# Fitting a minibinder to a phage tail protein

How does a small helical protein cover an oily surface that has charges and backbone polar groups scattered through it? Burying hydrocarbon is favorable, but polar atoms stripped of water need new partners. That is the problem posed by our target, the putative tail protein of Staphylococcus phage phiMR25.

Here is the target: ANMKNSNDRIILFRKAGEKVDATKMLFLTEYGLSHEADTDTEDTMDGSYNTGGSVESTMSGTAKMFYGDDFADEIEDAVVDRVLYEAWEVESRIPGKNGDATKFKAKYFQGFHNKFELKAEANGIDEYEYEYGVNGRFQRGFATLPEAVTKKLKATGYRFHDTTKADALTGEDLTAIPQPKVDSSTVTPGEV

And here is our 63-residue starting binder: SVPDNAEVTKEQFDRAMEEMREVLIKKKAGVSSEDLMAELEKSLPNYPLSMRIQMLLFVLQVQ

Folding the sequences together gives this model.
């Protein structure tokens, strides 16, 4: 059976107040981001109308942990100690452009870890589940990844092209796209 | 080599996990970060891009 670990999203966390690089969540096997709005209704002679409400946002997932992984311990402690954390969801296949050409499309969050659940594995590589409650409104932006990773992603990913003719997909960008292969060892005459 | 956009199979995931366990063993044995990265680069073509990125991030993080 195929694993559901083909997600190109990279999830990172940093404890608020610490001046360190964010720590990446390794080998994320499941990920979800949920935005749920409460709605109010108001009845009138013509029918019911929805009104505004509050929005609750939650990030969740499952990840593998490696031996001596302090990151998982920090998340567990953050749940118990109610520690404010920064979070990022980085889309590693969507690079920026112009001033952000070395960065990748991302969402930024502030909030609290609300769940940590350890799941021991027989092969010695444990899993854990997490839930992270988002405060307020997340922000869109572009995030930096290590240069070694960035080089590989830029070499294989395509960039956003604007609708104007000056930014059309042409030249080296076009020729770098893999073409479907045709089996040259067999010719299928009259293939219908 | 494995296409970049291919889904990660269970076999590939399990193999990657075993490779990452080996990295930890070698790190404890004193193998340099440069040598660990060089070895990783040899195995990366066997994996889809998403797995390659995760393995790179792992090796970079286990300093």
């Amino acid at each position: 059976a195929n694993m559901k670990n083909s997600n190109d999203r990279i999830i990172l966390f940093r404890k608020a107040g610490e001046k360190v690089d964010a720590t990446k969540m390794l080998f994320l096997t499941e990920y979800g981001l949920s935005h749920e709005a409460d709605t109010d209704t108001e009845d009138t002679m013509d029918g019911s109308y929805n009104t505004g409400g509050s929005v609750e946002s939650t990030m969740s997932g499952t990840a593998k942990m490696f031996y001596g992984d302090d990151f998982a311990d920090e998340i567990e402690d953050a749940v118990v100690d109610r520690v404010l954390y920064e979070a990022w969801e980085v889309e590693s296949r969507i690079p920026g452009k112009n001033g952000d050409a070395t960065k990748f499309k991302a969402k930024y969050f502030q909030g609290f870890h609300n769940k940590f659940e350890l799941k021991a594995e027989a092969n010695g590589i444990d899993e854990y589940e997490y839930e992270y409650g988002v405060n307020g409104r997340f922000q869109r932006g572009f995030a930096t990844l290590p240069e070694a990773v960035t080089k590989k992603l830029k070499a294989t990913g395509y960039r956003f092209h604007d609708t104007t003719k000056a930014d059309a997909l042409t030249g080296e960008d076009l020729t770098a796209i893999p073409q479907p292969k045709v089996d040259s060892s067999t010719v299928t005459p009259g293939e219908v | 080599s494995v296409p970049d956009n291919a889904e990660v199979t269970k076999e590939q995931f399990d193999r990657a996990m075993e490779e990452m366990r080996e990295v930890l063993i070698k790190k404890k044995a004193g193998v340099s970060s440069e040598d660990l990265m060089a070895e990783l680069e040899k195995s990366l073509p066997n994996y889809p891009l998403s797995m390659r990125i995760q393995m790179l991030l792992f090796v970079l993080q286990v300093q």

Every structure and verdict comes from computation, with no affinity measured. Each variant makes substitutions in the working design, the best binder so far, and is compared with it.

## 1. p.Leu60Trp

We begin in the binder's third helix, where Leu60 rests on target Pro146. Introduce p.Leu60Trp and what you get is essentially no shift in predicted binding. Tryptophan meets the same proline, so its larger ring apparently adds little. We keep leucine.

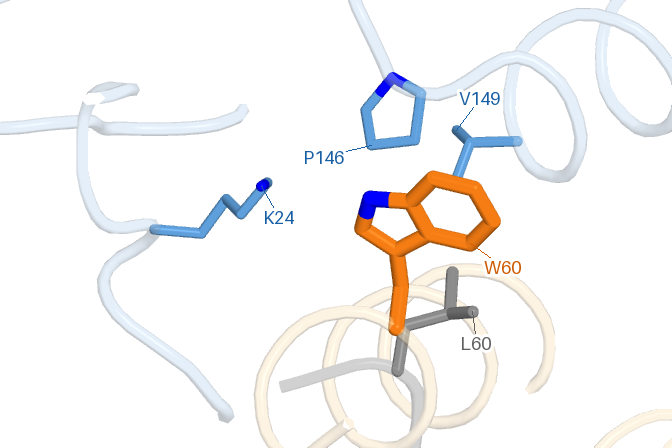
Here is p.Leu60Trp, old side chain gray and new orange, with target Lys24, Pro146 and Val149 in blue. Each close-up shows one of several predicted models, with close polar atoms joined by dashes; only those that persist from model to model count as bonds in the text.

## 2. p.Asn5Asp and p.Leu24Lys

Loop residue Asn5 hydrogen-bonds to target Arg93, and Leu24, in the first helix, touches target Phe66. Predicted binding strength for this variant seems level with the working design. Asp5 bonds through its backbone to target Lys4, and Lys24 to the backbone of target Gly68, perhaps an even trade. Neither stays.

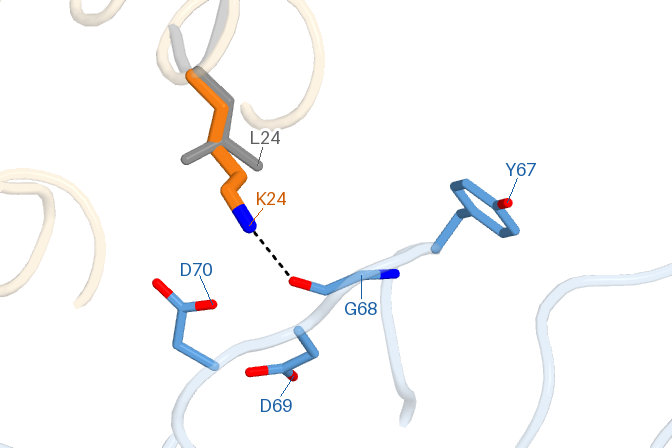
This shows p.Leu24Lys near target Gly68 and Asp70, with the old binder overlaid on the new pose.

## 3. p.Arg21Trp and p.Ser50Lys

First-helix Arg21 lies against target Ile125, while third-helix Ser50 grazes target Asn7, Asp8 and Arg93. The pair has a neutral influence on modelled binding. Trp21 adds target Phe66 and Tyr67, and Lys50 hydrogen-bonds to target Asn7. Losing binder Asn5's bond to Arg93 may offset this, and we move on without them.

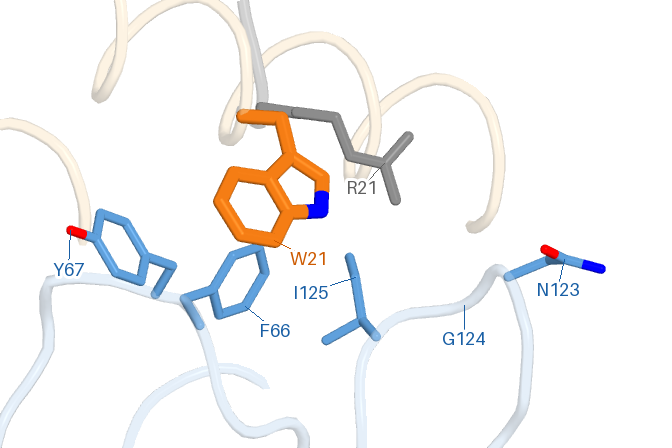
We see p.Arg21Trp beside target Phe66, Tyr67 and Ile125.

## 4. p.Gln54Arg and p.Leu56Tyr

In the third helix, Gln54 contacts target Phe27, and Leu56 contacts target Val149 and Lys152. These substitutions likely make a looser binder, according to the prediction, so we drop them. No reliable pose emerges, which leaves the cause open.

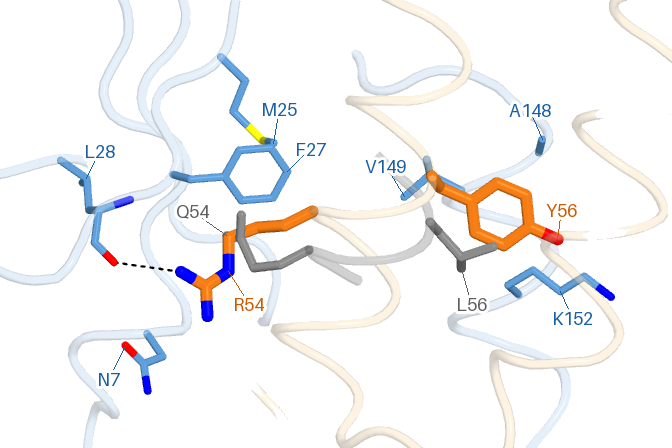
Here are p.Gln54Arg and p.Leu56Tyr with target Phe27, Val149 and Lys152.

## 5. p.Met17Ile and p.Glu41Gln

First-helix Met17 touches target Phe27, Lys64 and Ile125; second-helix Glu41 forms a salt bridge with target Lys152. Put simply, this variant is predicted to stick much as before. The pose moves, Ile17 trades Ile125 for target Phe66, and Gln41 hydrogen-bonds to Lys152. These look like comparable replacements, and neither is kept.

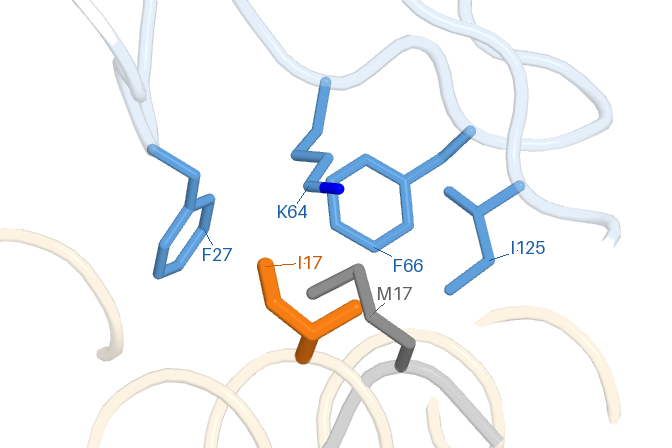
This is p.Met17Ile among target Phe27, Lys64, Phe66 and Ile125.

## 6. p.Lys10Phe and p.Leu56Glu

First-helix Lys10 has no consistent partner, while Leu56 leans on target Val149 and Lys152. Introduce both substitutions and predicted binding hardly moves. Phe10 reaches the target's amino terminus. Glu56 pairs with Lys152, but binder Glu41 loses that pairing, so we have probably just relocated a salt bridge. The working design stands.

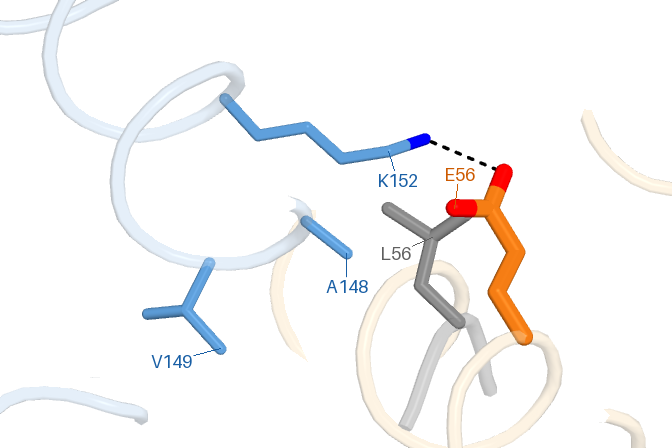
We see p.Leu56Glu with target Ala148, Val149 and Lys152.

## 7. p.Val59Ile

Third-helix Val59 makes no lasting contact with the target. Computed binding strength for p.Val59Ile seems level with the working design. That would suit a position outside the interface, though the new pose is too uncertain to tell. Valine stays.

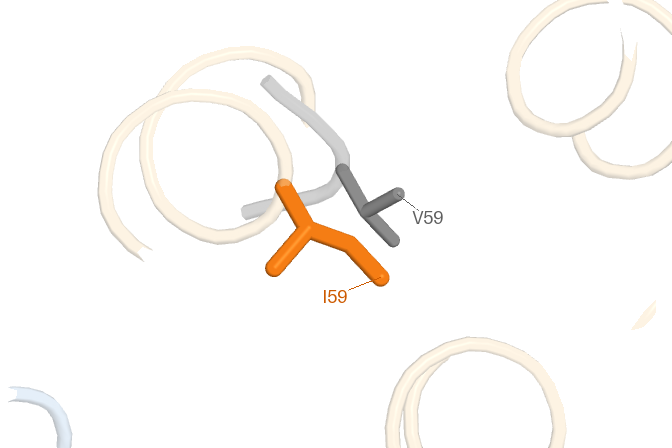
Here is p.Val59Ile, with no target residue near enough to draw.

## 8. p.Leu24Val and p.Leu56Trp

Now we shrink Leu24, which touches target Phe66, and enlarge Leu56, which touches target Val149 and Lys152. The combination has a neutral influence on predicted binding. Without a dependable pose we cannot say why, and both leucines remain.

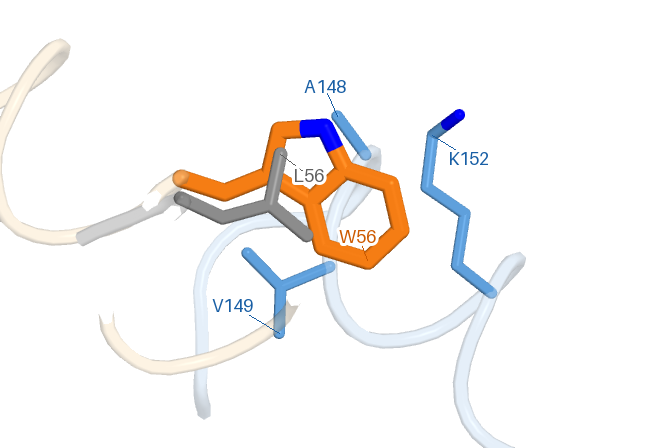
This shows p.Leu56Trp near target Ala148, Val149 and Lys152.

## 9. p.Leu24Lys and p.Gln54Lys

Recall that Leu24 sits on target Phe66, and Gln54 on target Phe27. In the prediction, two lysines here likely make a tighter binder, and this becomes the working design.

The binder settles differently. Lys24 hydrogen-bonds to the backbone of target Gly68; Lys54 bonds to that of target Arg9 while lying along target Ile10, Met25 and Phe27. Lysine plausibly suits this spot by offering hydrocarbon to oily neighbors and an amine to the backbone. Since the earlier Lys24 variant was neutral, we might suspect Lys54, but no variant isolates it.

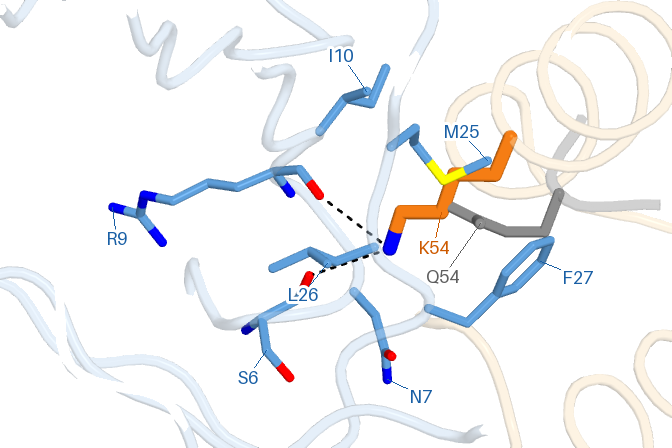
We see p.Gln54Lys with target Arg9, Ile10, Met25 and Phe27.

## 10. p.Met20Ile and p.Gln63His

First-helix Met20 now touches target Phe27 and Phe66, while terminal Gln63 has no regular partner. Put simply, we expect this variant to stick about as before. Ile20 meets the same rings and His63 remains unengaged, which probably explains the tie. We keep neither.

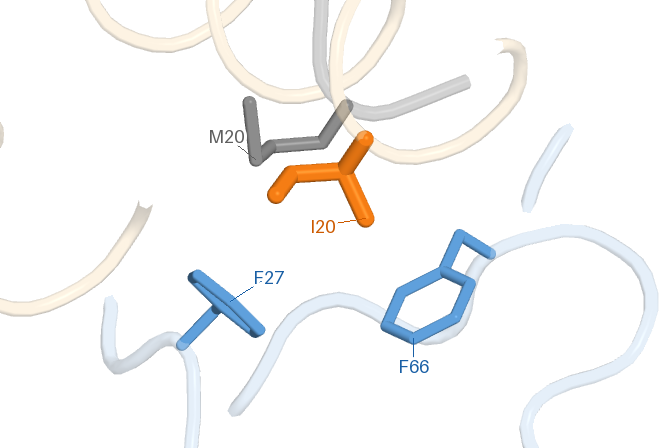
Here is p.Met20Ile beside target Phe27 and Phe66.

## 11. p.Leu56Val and p.Gln61Trp

Leu56 contacts target Val149, Lys152 and Leu153. Farther along the third helix, Gln61 touches the target's Lys24 and hydrogen-bonds to its Met25 backbone. Introduce this pair and what you get is a large improvement in predicted binding. Both go forward.

Trp61 nestles against target Leu12, Thr23 and Pro146, while Val56 retains Val149. Binder Ile53 and Leu57 gain target Val149 and Ile10, respectively. Burying a broad ring may more than repay the lost hydrogen bond, and valine may let the helix seat better, but we cannot separate their contributions.

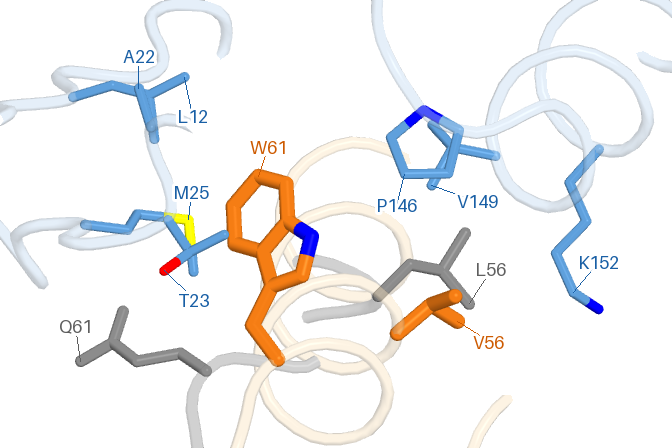
This shows p.Gln61Trp and p.Leu56Val with target Leu12, Thr23, Pro146 and Val149.

## 12. p.Val8Asn and p.Lys24Thr

Loop residue Val8 touches target Asn7, and binder Lys24 now forms a salt bridge with target Asp70. Predicted binding strength for this variant seems lower, so we discard it. Asn8 keeps its neighbor, but Thr24 merely brushes target Tyr67, and binder Phe13 leaves target Phe27 and Leu28. The lost packing may matter, perhaps alongside the uncompensated loss of the bridge.

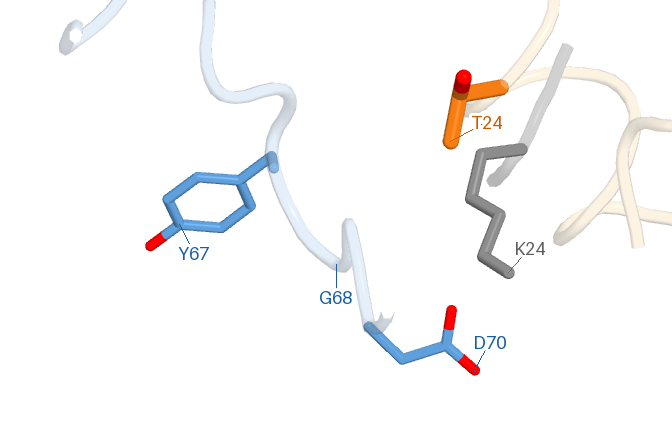
Here is p.Lys24Thr near target Tyr67, Gly68 and Asp70.

## 13. p.Ser50Trp

Ser50 touches target Asn7 and hydrogen-bonds to its backbone. Tryptophan here slightly favors modelled binding and joins the working design. It gives up the bond but stays against Asn7, while binder Asp14, Met17 and Glu18 gain contact with target Ile125. The small benefit may therefore be indirect.

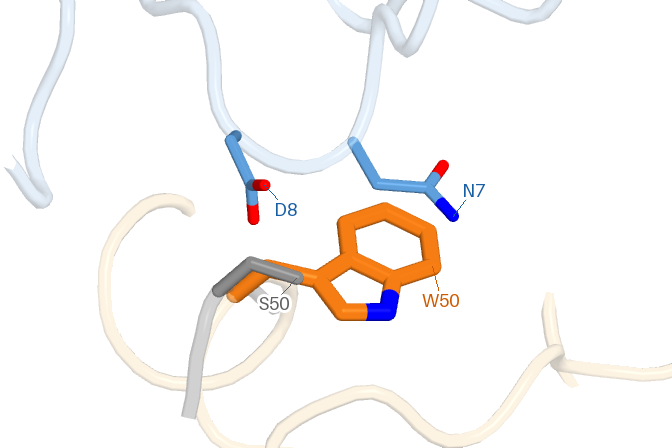
We see p.Ser50Trp beside target Asn7 and Asp8.

## 14. p.Asp4Gln and p.Arg21Ile

Loop residue Asp4 skims target Arg93 and Thr156, while Arg21 lies across target Phe66 and Tyr67. These substitutions likely make a looser binder, the prediction says, and we leave them behind. Gln4 bonds to the Thr156 backbone, and Ile21 swaps Tyr67 for target Ile125. Binder Phe13 again loses target Phe27 and Leu28, suggesting disturbed first-helix packing.

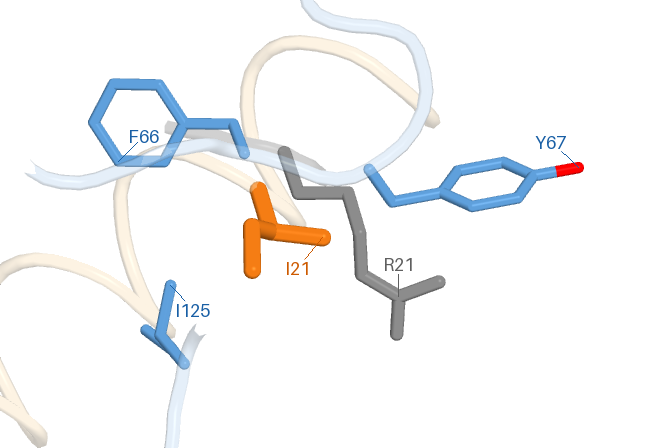
This is p.Arg21Ile with target Phe66, Tyr67 and Ile125.

## 15. p.Lys24Phe and p.Trp50Ser

Binder Lys24 pairs with target Asp70, and Trp50 rests on target Asn7. Put simply, this variant is computed to stick about as tightly, so the working design stands. In a shifted pose, Ser50 regains its backbone bond, and Phe24 covers target Phe66, Gly68 and Asp69. Packing may be standing in for the salt bridge.

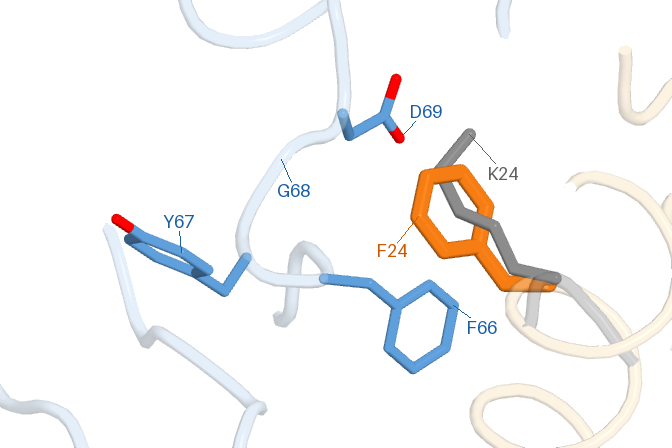
Here is p.Lys24Phe near target Phe66, Gly68 and Asp69, with the old binder superimposed on the new pose.

## What this target wants

Our best design carries p.Leu24Lys, p.Ser50Trp, p.Gln54Lys, p.Leu56Val and p.Gln61Trp. It is predicted to bind far better than the start, with moderate confidence in the interface.

Its sequence is: SVPDNAEVTKEQFDRAMEEMREVKIKKKAGVSSEDLMAELEKSLPNYPLWMRIKMVLFVLWVQ

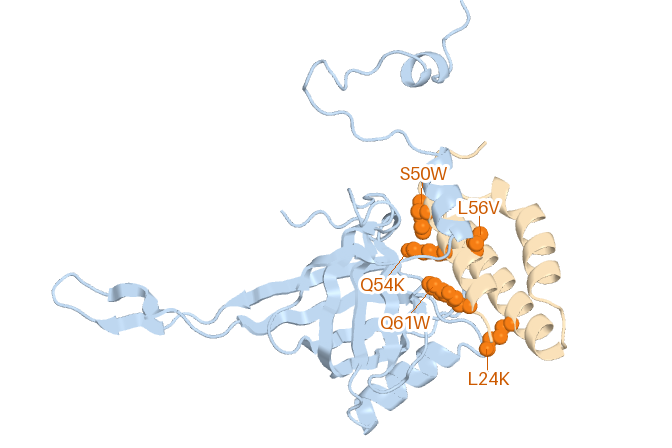
The whole complex shows the target in pale blue, the binder in pale orange and substituted side chains as orange spheres.

The predictions favor a hydrophobic third-helix face, with binder Ile53, Leu57 and Leu60 covering target Pro146, Val149 and Leu153. They most favor tryptophan at 61, against target Leu12, together with compact valine at 56. They also favor the lysine pair, with 54 reaching the target's Arg9 backbone and 24 its Asp70, although that bridge appears replaceable. Tryptophan at 50 adds a little.

Around target Phe27, they favor keeping the nonpolar side chains of binder Phe13, Met17 and Phe58. They argue against combinations that dislodge Phe13, and against Arg54 paired with Tyr56. And they offer little for extra bulk or charge that merely repeats a contact the binder already makes.